# Shaping a nanobody against a YolD-like protein

A methionine sits among the glutamates of a helix on our target, a YolD-like family protein from Rummeliibacillus, putting a greasy side chain in the middle of an acidic surface. The binder is a 120-residue nanobody (VHH) that lies across this helix and reaches a neighbouring strand and loop.

The target sequence, possibly just one domain of the protein: MPLGFPKPKRVKKSAKHPDRDEFDLEELAMTLNEAMNTNKTYSFAIFIQDEPIVGKVTKMDPNTKLITIQRYGEIFKAHFLDILKVNSYEG

The starting nanobody: QVQLQESGGGLVQAGGSLRLSCAASGSTLSRYVMGWYRQAPGKQRELLASILNERRIYYADSVKDRFTISRDNAKNTVYLQINSLKPEDTAVYYCNSFRVTPNLGIYDYWGQGTQVTVSS

Numbering runs sequentially along each chain and follows no antibody convention. Every structure and every shift in binding described here comes from computation, and none has been checked by experiment. Each round makes a substitution in the parent sequence, meaning the best design so far, and is judged against it.

## Round 1: M34F

We begin with M34F in the nanobody's CDR1, where Met34 has no consistent contact with the target. As a result of the substitution, predicted affinity is lost, and the parent sequence stays.

The variant cannot be placed on the target with confidence. Contacts do not explain this, but the position usually faces the core of a VHH, where a rigid ring could disturb the support for CDR1.

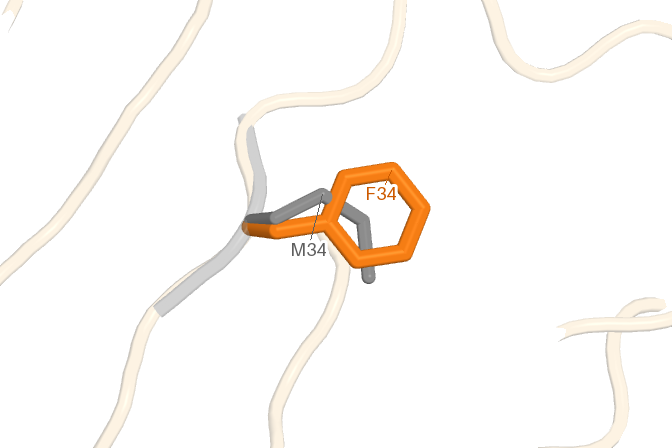
M34F is laid onto the parent's pose with no target residue near enough to draw; close-ups show the old side chain in gray, the new in orange and target residues in blue. The close-ups each come from a single predicted structure, whose polar contacts are dashed; the discussion ignores those that don't recur across predictions.

## Round 2: I106V

I106V removes one carbon from Ile106 in CDR3, which rests against the target's Pro62. Computationally, the variant binds less well than the parent sequence, so isoleucine is kept.

No reliable complex emerges. Valine has the same branched, nonpolar character, which suggests that the extra reach of isoleucine matters here.

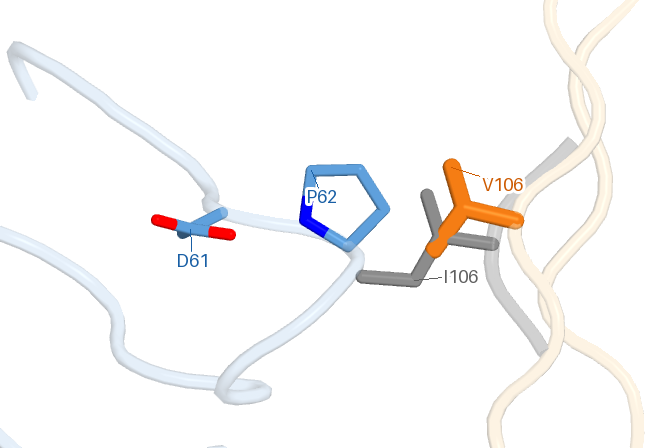
I106V is shown beside the target's Asp61 and Pro62.

## Round 3: Y58T

Tyr58 in CDR2 lies against the target's Glu34 and Thr38, and Y58T trades its ring for a short side chain. Predicted affinity after the substitution is reduced, and we stay with the parent sequence.

The binding mode becomes uncertain. Threonine keeps a hydroxyl, but probably cannot cover this end of the helix as a broad ring does.

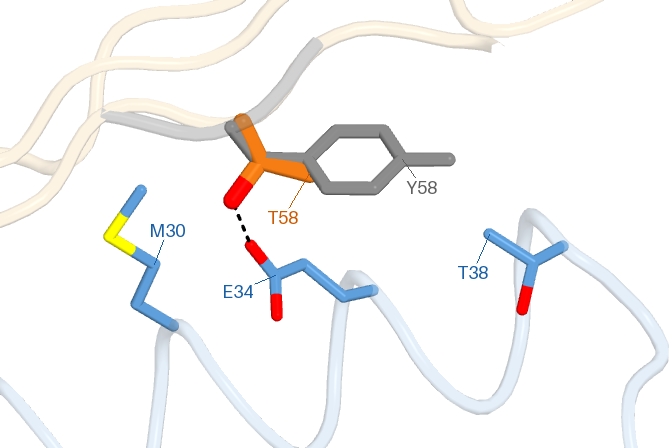
Y58T is shown with the target's Met30, Glu34 and Thr38.

## Round 4: R56V

R56V replaces Arg56 in CDR2. On the target, this arginine forms salt bridges with Glu27 and Glu34, hydrogen bonds to Thr31, and packs against Glu27 and Met30, the central methionine. Given R56V, modelled binding drops, and the substitution is discarded.

There is no trustworthy pose to inspect. Arginine seems well matched to this spot, with a nonpolar stem for the methionine and a charged tip for the glutamates. Valine has neither the length nor the charge.

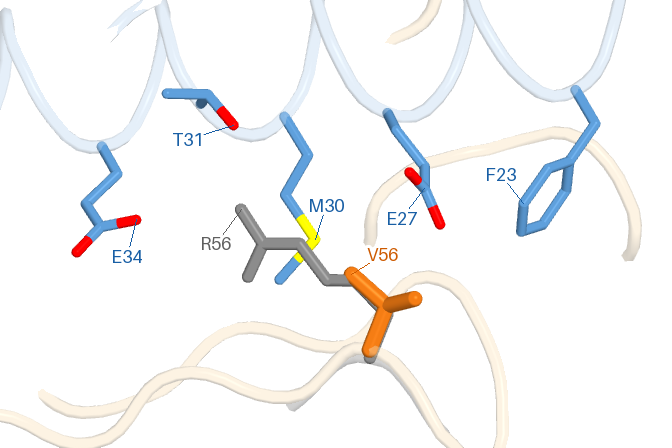
R56V is shown among the target's Glu27, Met30, Thr31 and Glu34.

## Round 5: R31L

Arg31 in CDR1 pairs with the target's Glu22 and Glu26 and packs against Glu22 and Phe23. R31L makes this position neutral and hydrophobic. The computed effect is unfavorable for binding, so arginine remains.

The variant finds no convincing position on the target. Leucine might suit a phenylalanine neighbour, but it cannot form salt bridges, and losing them is the likely cost.

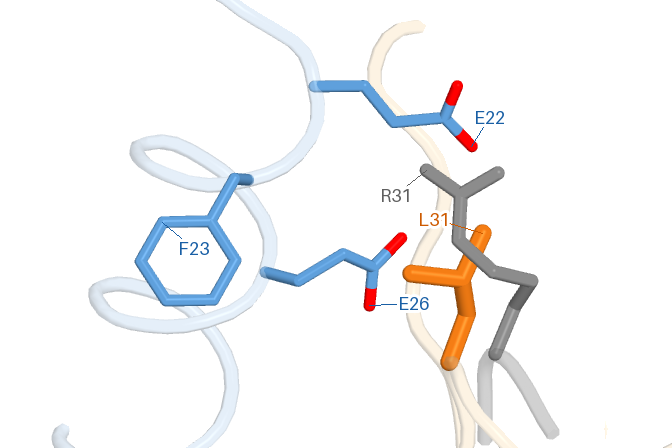
R31L is shown facing the target's Glu22, Phe23 and Glu26.

## Round 6: V33P

V33P puts proline in place of Val33, a CDR1 residue that touches the target's Met30. With this substitution the nanobody is predicted to lose affinity, and the parent sequence carries on.

The modelled complex is unreliable. Proline is close to valine in size, but it has a different shape, restricts the backbone and lacks an amide hydrogen. Any of these could spoil a close fit against the helix.

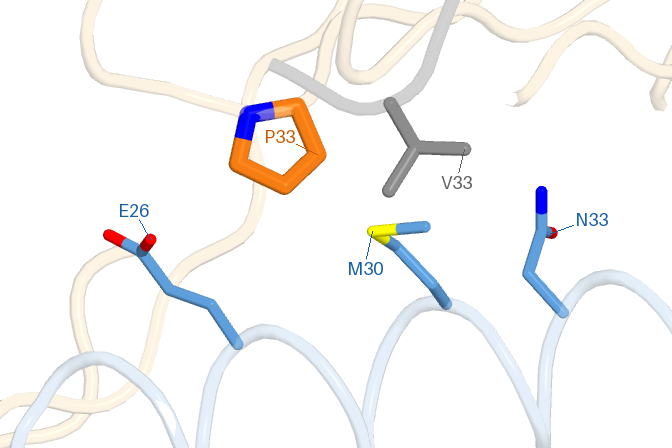
V33P is shown near the target's Glu26, Met30 and Asn33.

## Round 7: F98Y

Phe98 in CDR3 packs against the target's Ala29, Asn33 and Met60, and F98Y adds a hydroxyl to its ring. In the calculation, the variant binds less favorably than the parent sequence and is set aside.

Its placement is left in doubt. The ring is still there, so the hydroxyl presumably either lacks room or becomes buried without a hydrogen-bonding partner.

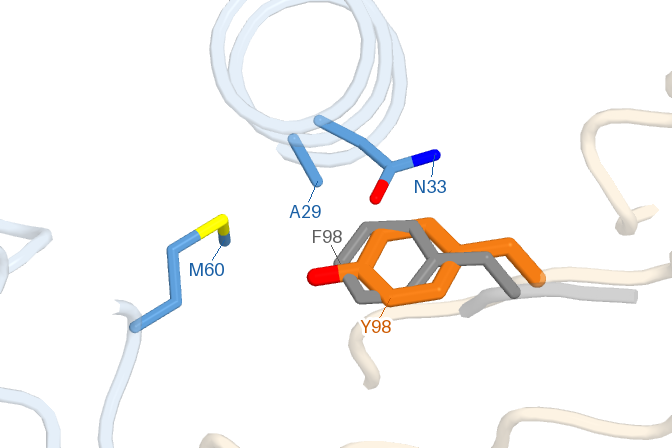
F98Y is shown with the target's Ala29, Asn33 and Met60.

## Round 8: R56A

R56A cuts the nanobody's Arg56 back to a methyl group, from a side chain that spans the target's Glu27, Met30, Thr31 and Glu34. Expected affinity is reduced, and arginine again stays.

As with valine, no dependable pose appears. Alanine is unlikely to clash, so the two results together point to the loss of arginine's own interactions, without separating charge from reach.

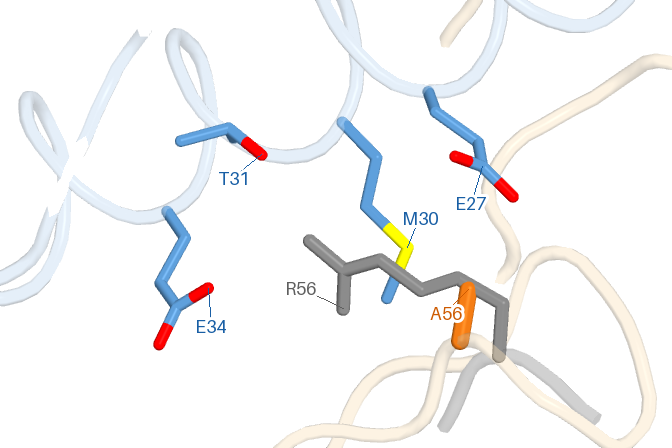
R56A is shown among the target's Glu27, Met30, Thr31 and Glu34.

## Round 9: Y107E

Y107E exchanges an aromatic residue for an acidic one at Tyr107 in CDR3, which makes no lasting contact with the target. Predicted binding rises sharply, and this variant becomes the parent sequence.

Glu107 makes no lasting contact either, but the interface shifts elsewhere. The nanobody's Val33 now reaches the target's Ala29, while its Ser50 and Leu52 close against Met30. In CDR3, Pro102 leaves the target's Glu22, and Leu104 gives up its packing and backbone hydrogen bond with the target's Lys65. The benefit therefore looks indirect: CDR3 may settle differently and let the nanobody sit more snugly on the helix.

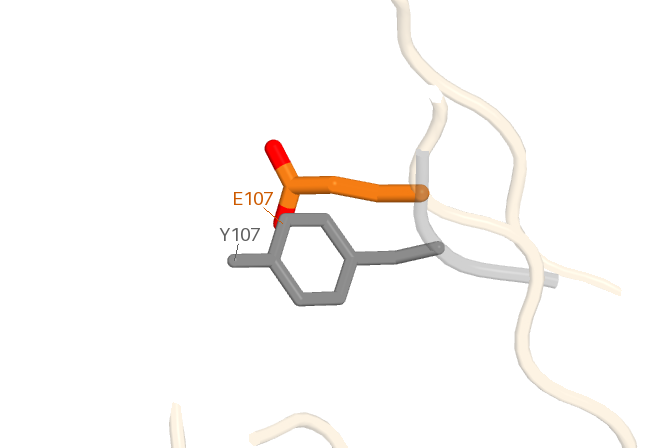
Y107E is shown with no target residue close enough to draw.

## Round 10: L29F

L29F enlarges Leu29 in CDR1, which has no regular partner on the target. The computed effect on binding is strongly unfavorable, and the Y107E parent sequence is retained.

The complex can no longer be modelled with confidence, and no lost contact at this position accounts for that. This residue often anchors CDR1 into the fold, so a larger ring may displace the loop that carries Arg31 and Val33.

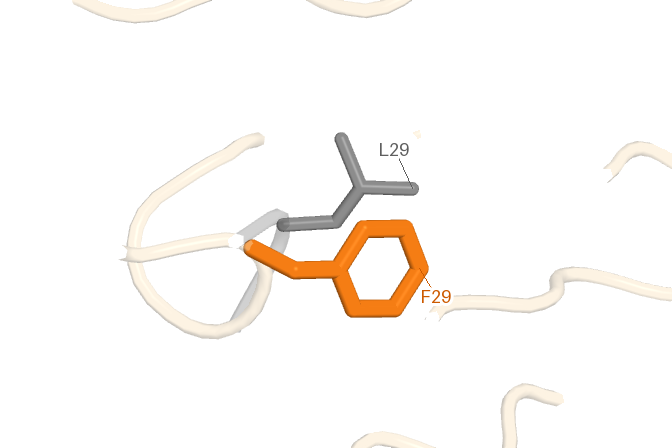
L29F is shown with no target residue in drawing range.

## Round 11: T101S

Thr101 in CDR3 only grazes the target's Leu25 and Phe80, and T101S removes its methyl group. As a result, the nanobody gains predicted affinity, and Ser101 joins Glu107 in the parent sequence.

Serine brushes the same residues just as lightly, so the contacts offer no explanation. An unbranched side chain may let the loop adopt a more comfortable conformation.

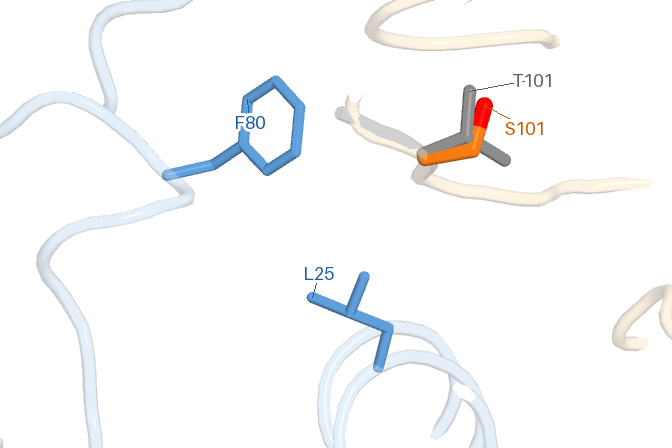
T101S is shown near the target's Leu25 and Phe80.

## Round 12: I106V

I106V returns in a different setting, since the nanobody's Ile106 now packs against the target's Met60, Pro62, Lys65 and Phe80. Computationally, the variant binds far less well than the parent sequence, and isoleucine is kept.

Val106 holds on to Pro62 alone. This supports the reading from round 2: the extra carbon appears to let isoleucine reach a largely nonpolar patch that valine falls short of.

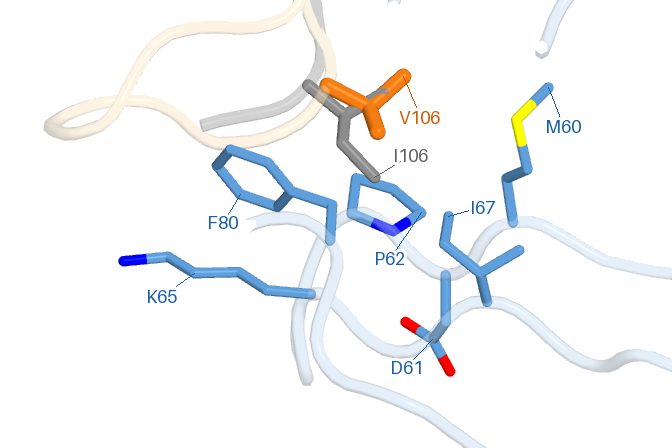
I106V is shown with the target's Met60, Pro62, Lys65, Ile67 and Phe80.

## Round 13: V33I

V33I adds a carbon to the nanobody's Val33, which now sits against the target's Ala29 and Met30. Predicted affinity after the substitution is greatly reduced, so the parent sequence stands.

No credible pose is found. Isoleucine may hold the helix too far away. Taken with the proline result, this suggests a tight space where shape matters as much as hydrophobicity.

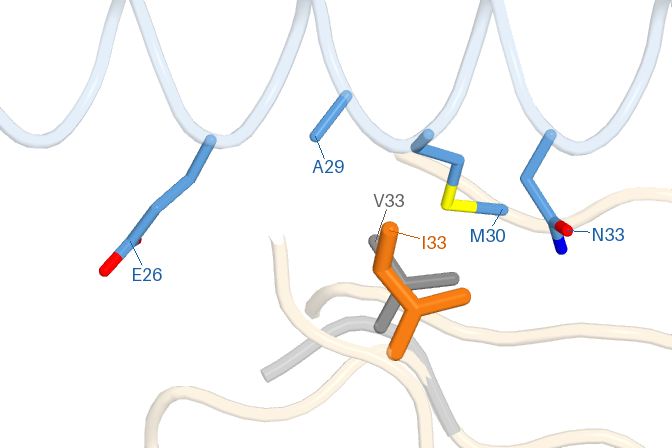
V33I is shown against the target's Glu26, Ala29, Met30 and Asn33.

## Round 14: P102Q

Pro102 in CDR3 now contacts the target's Leu25, and P102Q gives it a longer, polar side chain. Given this substitution, modelled binding rises, and Gln102 enters the parent sequence alongside Ser101 and Glu107.

The glutamine hydrogen bonds to the backbone of the target's Arg20 and packs against Leu81 in place of Leu25. Its length and amide group plausibly suit this edge of the site, where a loop offers polar backbone atoms. Releasing the proline's backbone constraint may also help.

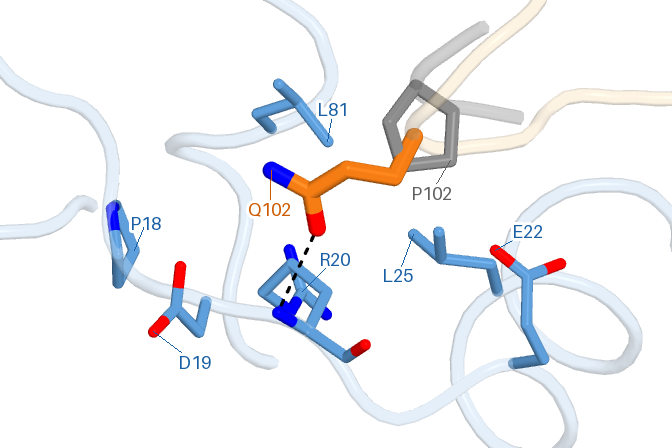
P102Q is shown with the target's Asp19, Arg20, Glu22, Leu25 and Leu81.

## Round 15: L52Y

Leu52 in CDR2 packs against the target's Glu26 and Met30, and L52Y puts an aromatic ring there. The predicted effect is highly unfavorable for binding, and leucine stays.

The variant has no well-defined binding mode. Tyrosine is probably too long and rigid for a position this close to the helix, and could upset the neighbouring contacts with Met30.

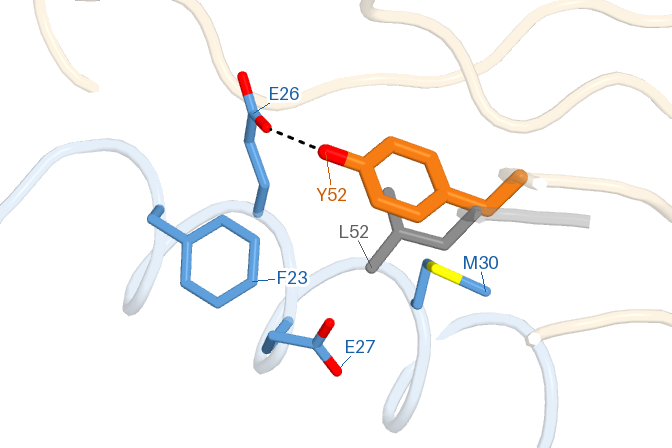
L52Y is shown beside the target's Phe23, Glu26, Glu27 and Met30.

## Round 16: F98M

F98M puts a flexible chain in place of the nanobody's Phe98, which still touches the target's Ala29, Asn33 and Met60. As a result, much predicted affinity is lost, and the substitution is not kept.

Met98 retains Asn33 but loses Ala29 and Met60. Together with the tyrosine result, this implies that the site prefers a flat, nonpolar ring bridging helix and strand.

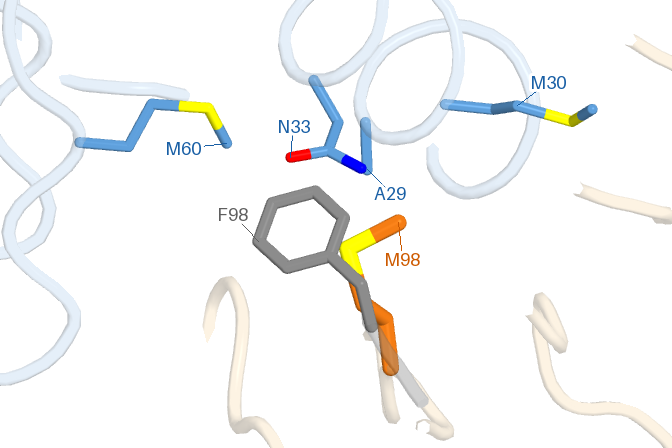
F98M is shown with the target's Ala29, Met30, Asn33 and Met60.

## The best design

The best design comes from round 14 and carries T101S, P102Q and Y107E, all in CDR3. It is predicted to bind far better than the starting nanobody, and its interface is modelled with confidence.

Its sequence is: QVQLQESGGGLVQAGGSLRLSCAASGSTLSRYVMGWYRQAPGKQRELLASILNERRIYYADSVKDRFTISRDNAKNTVYLQINSLKPEDTAVYYCNSFRVSQNLGIEDYWGQGTQVTVSS

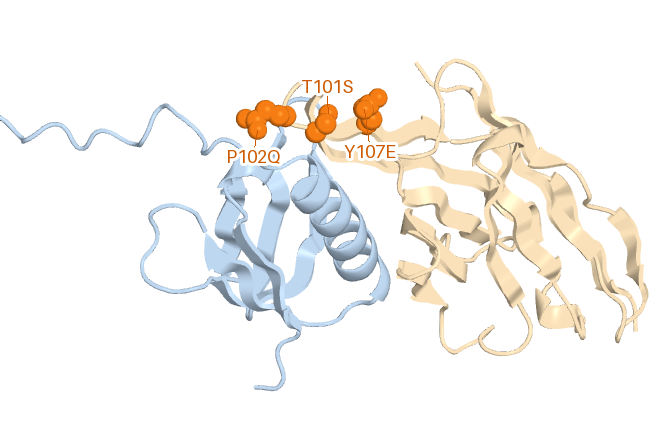
The whole final complex is shown with the target in pale blue, the nanobody in pale orange and the side chains that differ from the start as orange spheres.

## What this target wants

The predictions favor closely fitted nonpolar side chains at the centre. The nanobody's Val33 and Leu52, joined by Ser50, gather around the target's Met30. Its Phe98 spans the target's Ala29, Asn33 and Met60, and its Ile106 reaches Pro62, Lys65 and Phe80. Val100 adds packing against the target's Leu25, Ala29 and Phe80, though it is never varied.

Around that centre, they favor long, positively charged side chains facing the target's glutamates: Arg31 for Glu26, and Arg56 for Glu27 and Glu34. The nanobody's Arg99 also pairs with Glu22 in the final model. Further along the helix, its Tyr58 covers Glu34 and Thr38, while framework Tyr37 and Leu47 meet Asn37. Positions 99, 37 and 47 are likewise untested.

The computed gains come from CDR3 positions with little or modest contact: serine at 101, glutamine at 102 to reach the target's backbone, and glutamate at 107, apparently acting indirectly. The predictions argue against neutralizing the nanobody's Arg31 or Arg56, shortening Tyr58 or Ile106, reshaping Val33, Leu52 or Phe98 even modestly, and placing phenylalanine at its positions 29 or 34.